# Reading a nanobody interface with ribosomal protein L30e

The starting design is a nanobody that lays its CDR3 loop along a strand of its target, the 50S ribosomal protein L30e from Nitrososphaerota.

Target: MKMAEGKQVIETKDLKRHLEVISRTGKMILGFRQSYLSILNRKTKLIILASNCPPNLEREIVIACKMAGIPYIKVNVPSVELGYMAGKPFSAAVISILDPGSSNILEQVMPSEEEAY

Starting binder: EVQLVESGGGLVQPGGSLRLSCAASGFTVSSNTMGWFRQAPGQEREFVALISSGSGSTDYSDSAKGRFTISRDNAKNTVYLQMNSLKPEDTGVYFCAASRLQLVGVKPEYYAYWGQGTQVTVSS

All structures and outcomes here are computed predictions, not measurements. Numbering is sequential along each chain, without an antibody scheme.

Binder V104 pairs its backbone with target Y72, while binder L103 and Y110 share a nonpolar patch around target P71 and M110. On the flanks, binder D59 and R100 form salt bridges with target K66 and E115, respectively. Each trial modifies the best design so far, called the parent sequence.

## CDR3 and the strand around target Y72

Trial 1. Introducing V104->Q + Y110->N + Y113->M sharply lowers predicted affinity. In the parent sequence, V104 rests against target Y72, Y110 covers target P71 and M110 and hydrogen-bonds to the G69 backbone, and Y113 has no lasting contact. The variant cannot be placed reliably. Polar amides plausibly suit these surfaces poorly, though no change is tested alone.

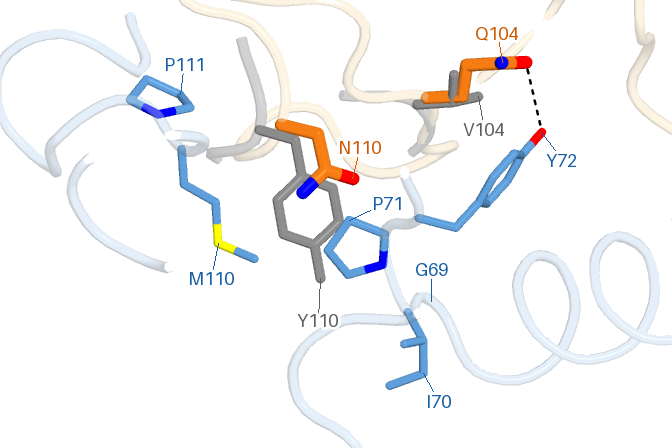
Y110->N and V104->Q near target G69, P71, Y72 and M110, with old side chains gray, new ones orange and target residues blue. Throughout, dashed lines are the polar contacts of just the one model drawn; the text goes by what most predictions agree on, which may be fewer bonds.

Trial 2. After S31->D + Y110->E, the binder shows a large predicted loss in affinity. Binder S31 normally meets target Q8, and the variant has no dependable pose. Trading the ring at 110 for a charge beside nonpolar residues may be costly, but the aspartate could contribute too.

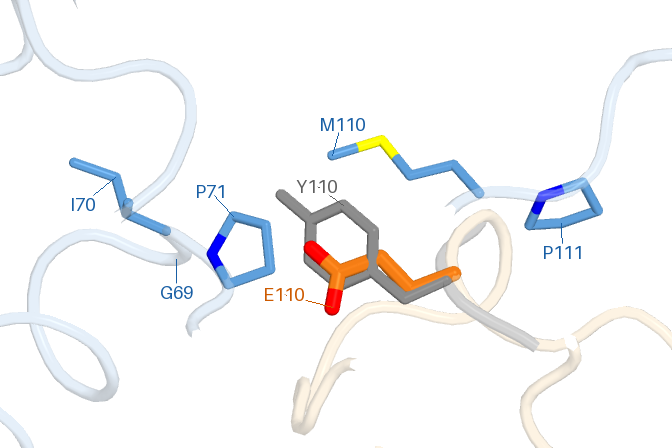
Y110->E, laid onto the parent's pose, near target G69, P71 and M110.

Trial 3. Consider S99->T: modelled affinity rises greatly, and the change is carried forward. Neither residue holds a steady contact with the target, although binder L101 gains packing against target V9. Threonine's branched side chain may steady the base of CDR3, an indirect effect the contacts cannot confirm.

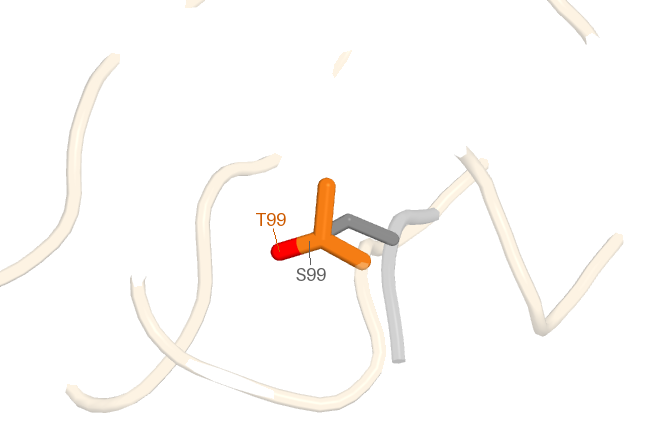
S99->T, with no target residue close enough to draw.

Trial 4. For S30->K + L103->M + V104->I, the computed verdict is strongly unfavorable. In the parent sequence, S30 has no stable contact, L103 fits against target P71, V109 and M110, and V104 lies on target Y72. No convincing complex emerges. Both CDR3 changes remain hydrophobic, so shape may matter here, unless the lysine is responsible.

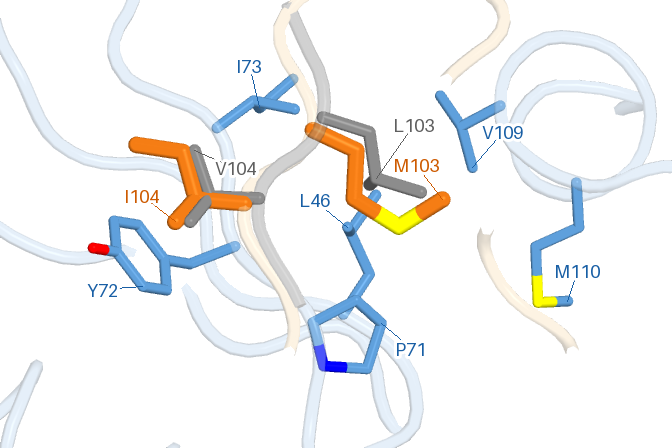
L103->M and V104->I near target P71, Y72, V109 and M110.

## CDR1 and the middle of CDR3

Trial 5. Introducing G26->V + K107->S + P108->I greatly reduces expected affinity. Beforehand, binder K107 meets target G69 and binder P108 meets target Y117, while G26 has no regular partner. The new pose is uncertain. Replacing glycine and proline could disturb both loops' backbones.

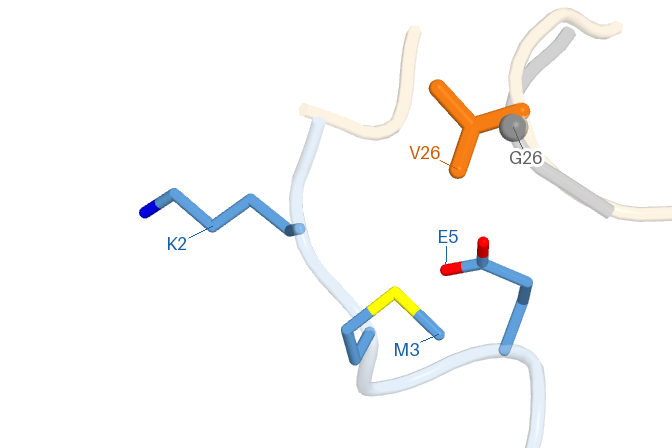
G26->V near target K2, M3 and E5.

Trial 6. After S31->D + V104->L, predicted affinity falls far below that of the parent sequence. There, S31 only grazes target G6 and Q8, while V104 pairs with target Y72. The variant's placement is unresolved. Leucine favors strand geometry less than valine, but S31->D also features in trial 2, so either could be responsible.

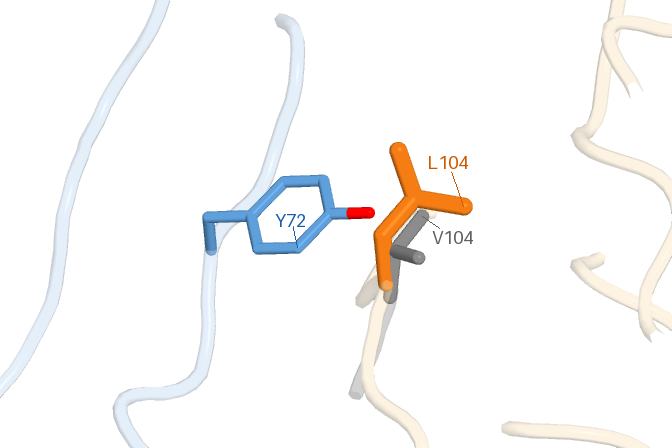
V104->L beside target Y72.

Trial 7. Consider N32->R + G105->A: computed affinity rises, and both changes enter the parent sequence. Position 32 trades a hydrogen bond with target Q8 for a glancing contact with E5. Alanine packs against target P71, which glycine only brushes, and binder L101 reaches target I10. Meanwhile, binder Y110 loses its bond to target G69, and binder A112 its packing on target P111. The added methyl group plausibly fills a small gap, though its effect is not isolated.

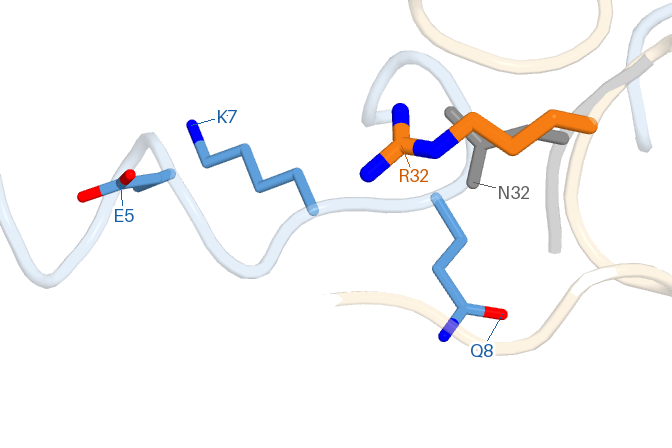
N32->R near target E5, K7 and Q8.

Trial 8. For S31->D + R32->L + V106->P, the binding prediction is very unfavorable. In the parent sequence, these positions meet target Q8, E5 (faintly) and K66, respectively. Their new contacts cannot be assigned. Proline may distort CDR3 near the paired strand, and aspartate at 31 again accompanies a loss.

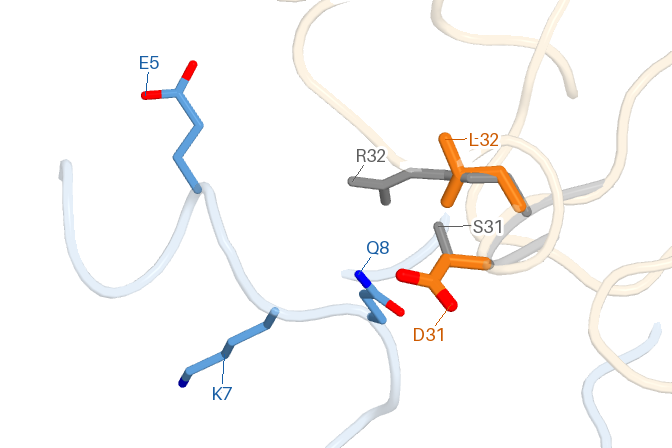
R32->L and S31->D, laid onto the parent's pose, near target E5, K7 and Q8.

## CDR3 around target P71 and V109

Trial 9. Introducing Q102->S + L103->I lowers predicted affinity. Binder Q102 lies against target V9 and I73 and hydrogen-bonds to the K74 backbone, whereas serine bonds to the Q8 backbone. Isoleucine at 103 keeps target V109 but exchanges P71 and M110 for I73. The pose shifts, binder S31 also pairs with target Q8, and binder L101 leaves target V9. The new hydrogen bonds apparently do not repay the lost packing.

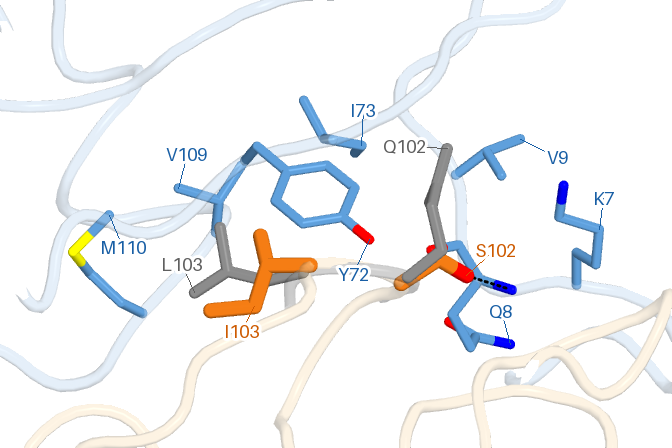
L103->I and Q102->S near target Q8, V9, I73, V109 and M110.

Trial 10. After R32->N + A112->L, the binder shows a steep drop in modelled affinity. The outgoing residues only skim target E5 and P111, respectively, and the variant has no trustworthy pose, so contacts explain little. Leucine may be too bulky for the base of CDR3.

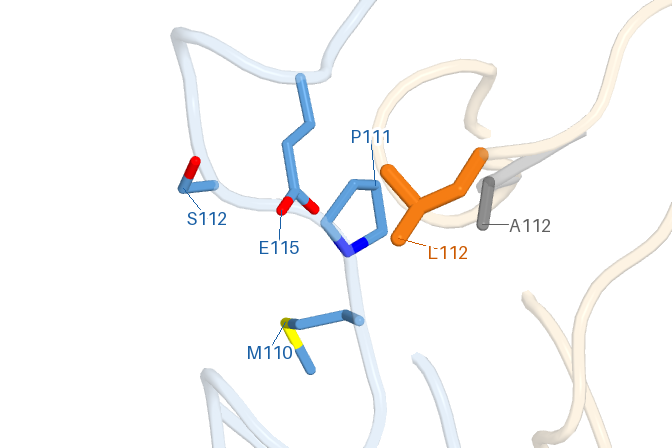
A112->L, laid onto the parent's pose, near target M110, P111 and E115.

Trial 11. Consider R100->W + V104->Y + Y110->D: expected affinity is greatly lowered. Binder R100 hydrogen-bonds to the backbone of target E107 and M110 and pairs with E115, a pattern tryptophan cannot reproduce. The other changes add bulk beside target Y72 and charge beside target P71. Any of these could explain why no clear binding mode emerges.

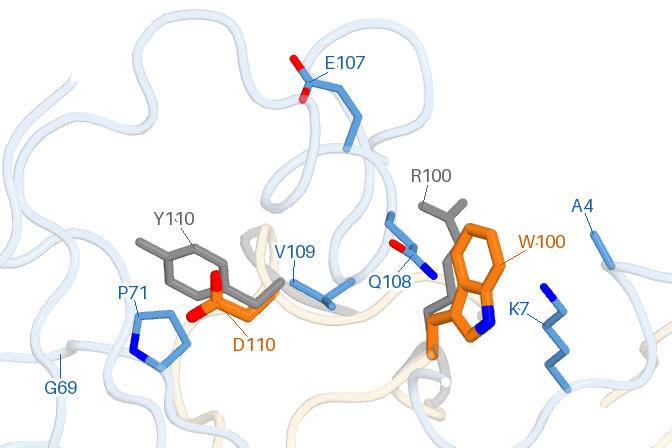
R100->W and Y110->D, laid onto the parent's pose, near target P71, E107 and V109.

Trial 12. For A105->L + Y110->F, the predicted verdict is strongly unfavorable. Both original residues lean on target P71, and the variant cannot be positioned with confidence. Phenylalanine keeps the ring, and the parent sequence already lacks the hydroxyl's bond to target G69. Crowding by leucine therefore seems the likelier cause.

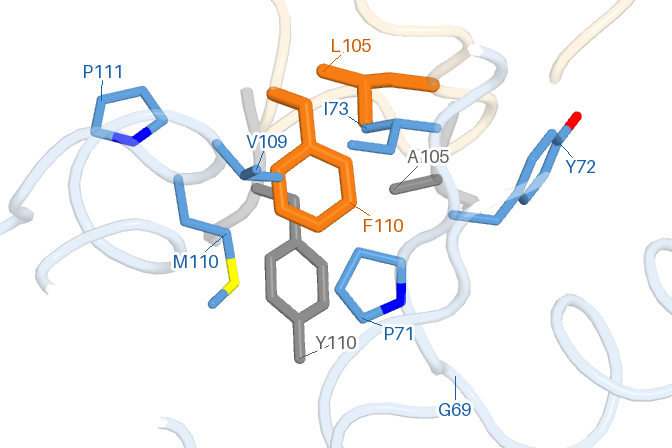
Y110->F and A105->L near target G69, P71 and M110.

Trial 13. Introducing L101->I leaves computed affinity about the same, and the parent sequence keeps leucine. Leucine contacts target Q8, V9, I10 and V109, while isoleucine contacts I73 and V109. This suggests that the exact packing at 101 matters little.

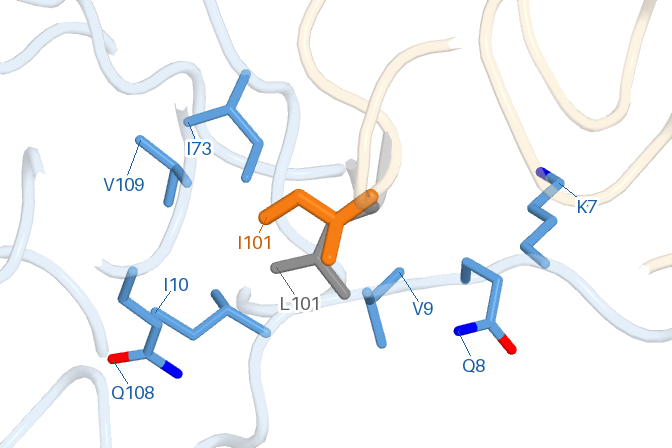
L101->I near target Q8, V9, I10, I73 and V109.

Trial 14. After L103->M + A105->W, a large loss in affinity is predicted. Binder L103 and A105 both sit against target P71, and no reliable pose accommodates the variant. Tryptophan probably overfills the space alanine occupies, although L103->M also accompanies the loss in trial 4.

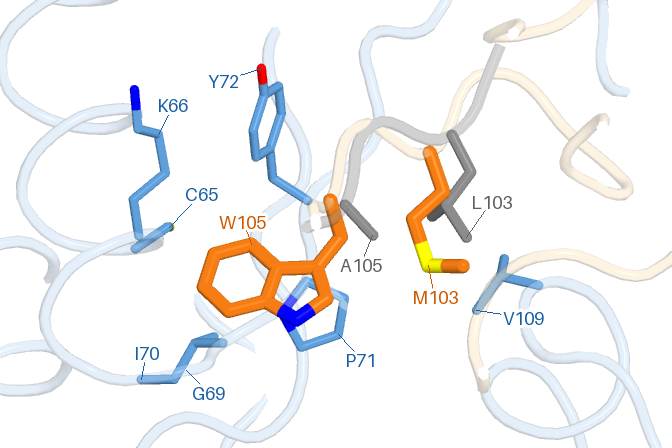
L103->M and A105->W near target K66, P71, Y72 and V109.

## The rim near the target's chain ends

Trial 15. Consider R32->N + L101->G + E109->R: predicted affinity rises, and all three changes are kept. Binder N32 has no persistent contact, and G101 gives up leucine's packing, just brushing target K7 and V9. Binder E109 only skims target P111 and Y117, whereas arginine hydrogen-bonds to the P111 backbone and lies against E113. Binder Q102 gains a bond to the target V9 backbone, while binder R100 loses its salt bridge. Arginine plausibly suits the target's acidic tail, and glycine may let the loop settle, but neither can be credited alone. The tolerance of N32 here also points toward A112->L as the problem in trial 10.

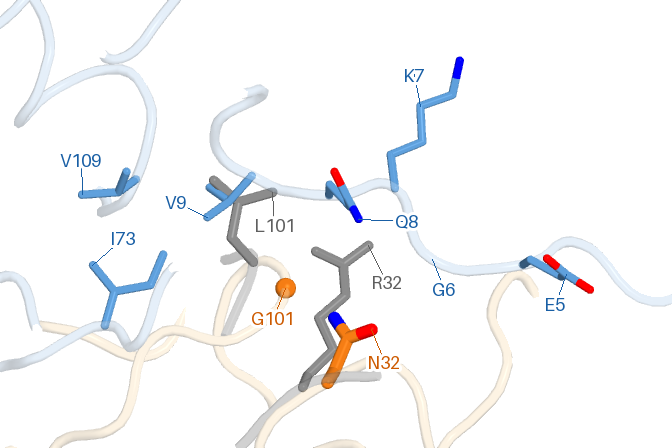
L101->G and R32->N near target E5, K7, Q8 and V9.

Trial 16. For F27->L, the modelled verdict is neutral, and the parent sequence stands. Phenylalanine's faint contacts with target A4 and G6 disappear, while binder R45 picks up target Y117. The ring appears to contribute little.

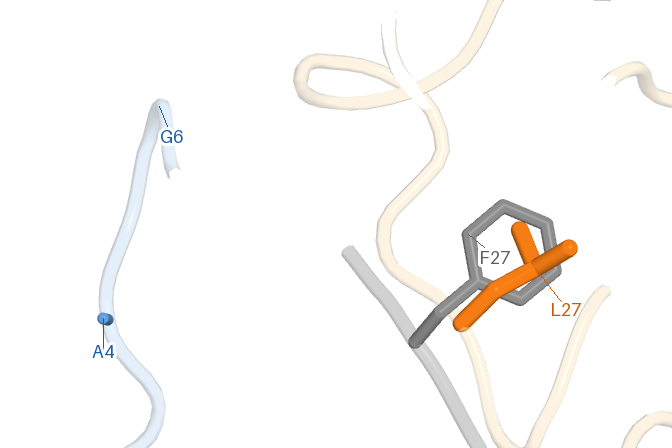
F27->L near target A4 and G6.

## The whole interface

The best design comes from trial 15 and is predicted to bind far better than the start. It carries S99->T + L101->G + G105->A + E109->R, with position 32 back to asparagine.

Final binder: EVQLVESGGGLVQPGGSLRLSCAASGFTVSSNTMGWFRQAPGQEREFVALISSGSGSTDYSDSAKGRFTISRDNAKNTVYLQMNSLKPEDTGVYFCAATRGQLVAVKPRYYAYWGQGTQVTVSS

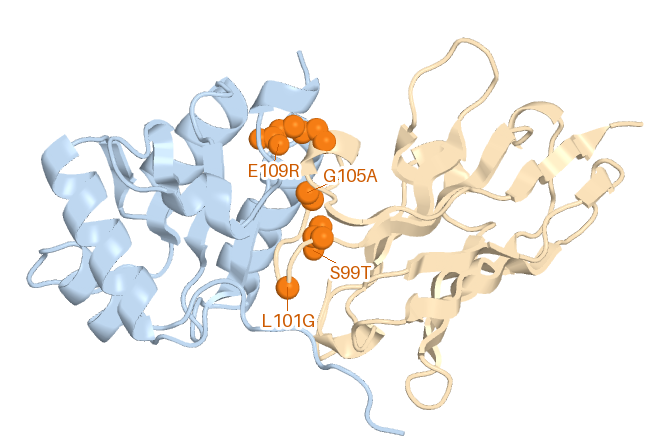
The final complex, with the target pale blue, the binder pale orange and side chains that differ from the start as orange spheres.

The predictions favor a closely fitted CDR3: valine at 104 paired with target Y72, and leucine at 103, a small alanine at 105 and tyrosine at 110 gathered around target P71. Threonine at 99 seems to support this loop indirectly, while 101 need not be large.

Around that core, the favored design uses long polar side chains to reach the target's backbone: binder Q102 to target V9, binder R100 to target E107 and M110, and binder R109 to target P111. Binder D59 retains its salt bridge with target K66.

The predictions argue against bulk at 105 or 112, small polar or acidic residues at 110, aspartate at 31, adding or removing CDR3 prolines, and even conservative replacements at 103 and 104. These cautions come from combined changes, so each remains an inference.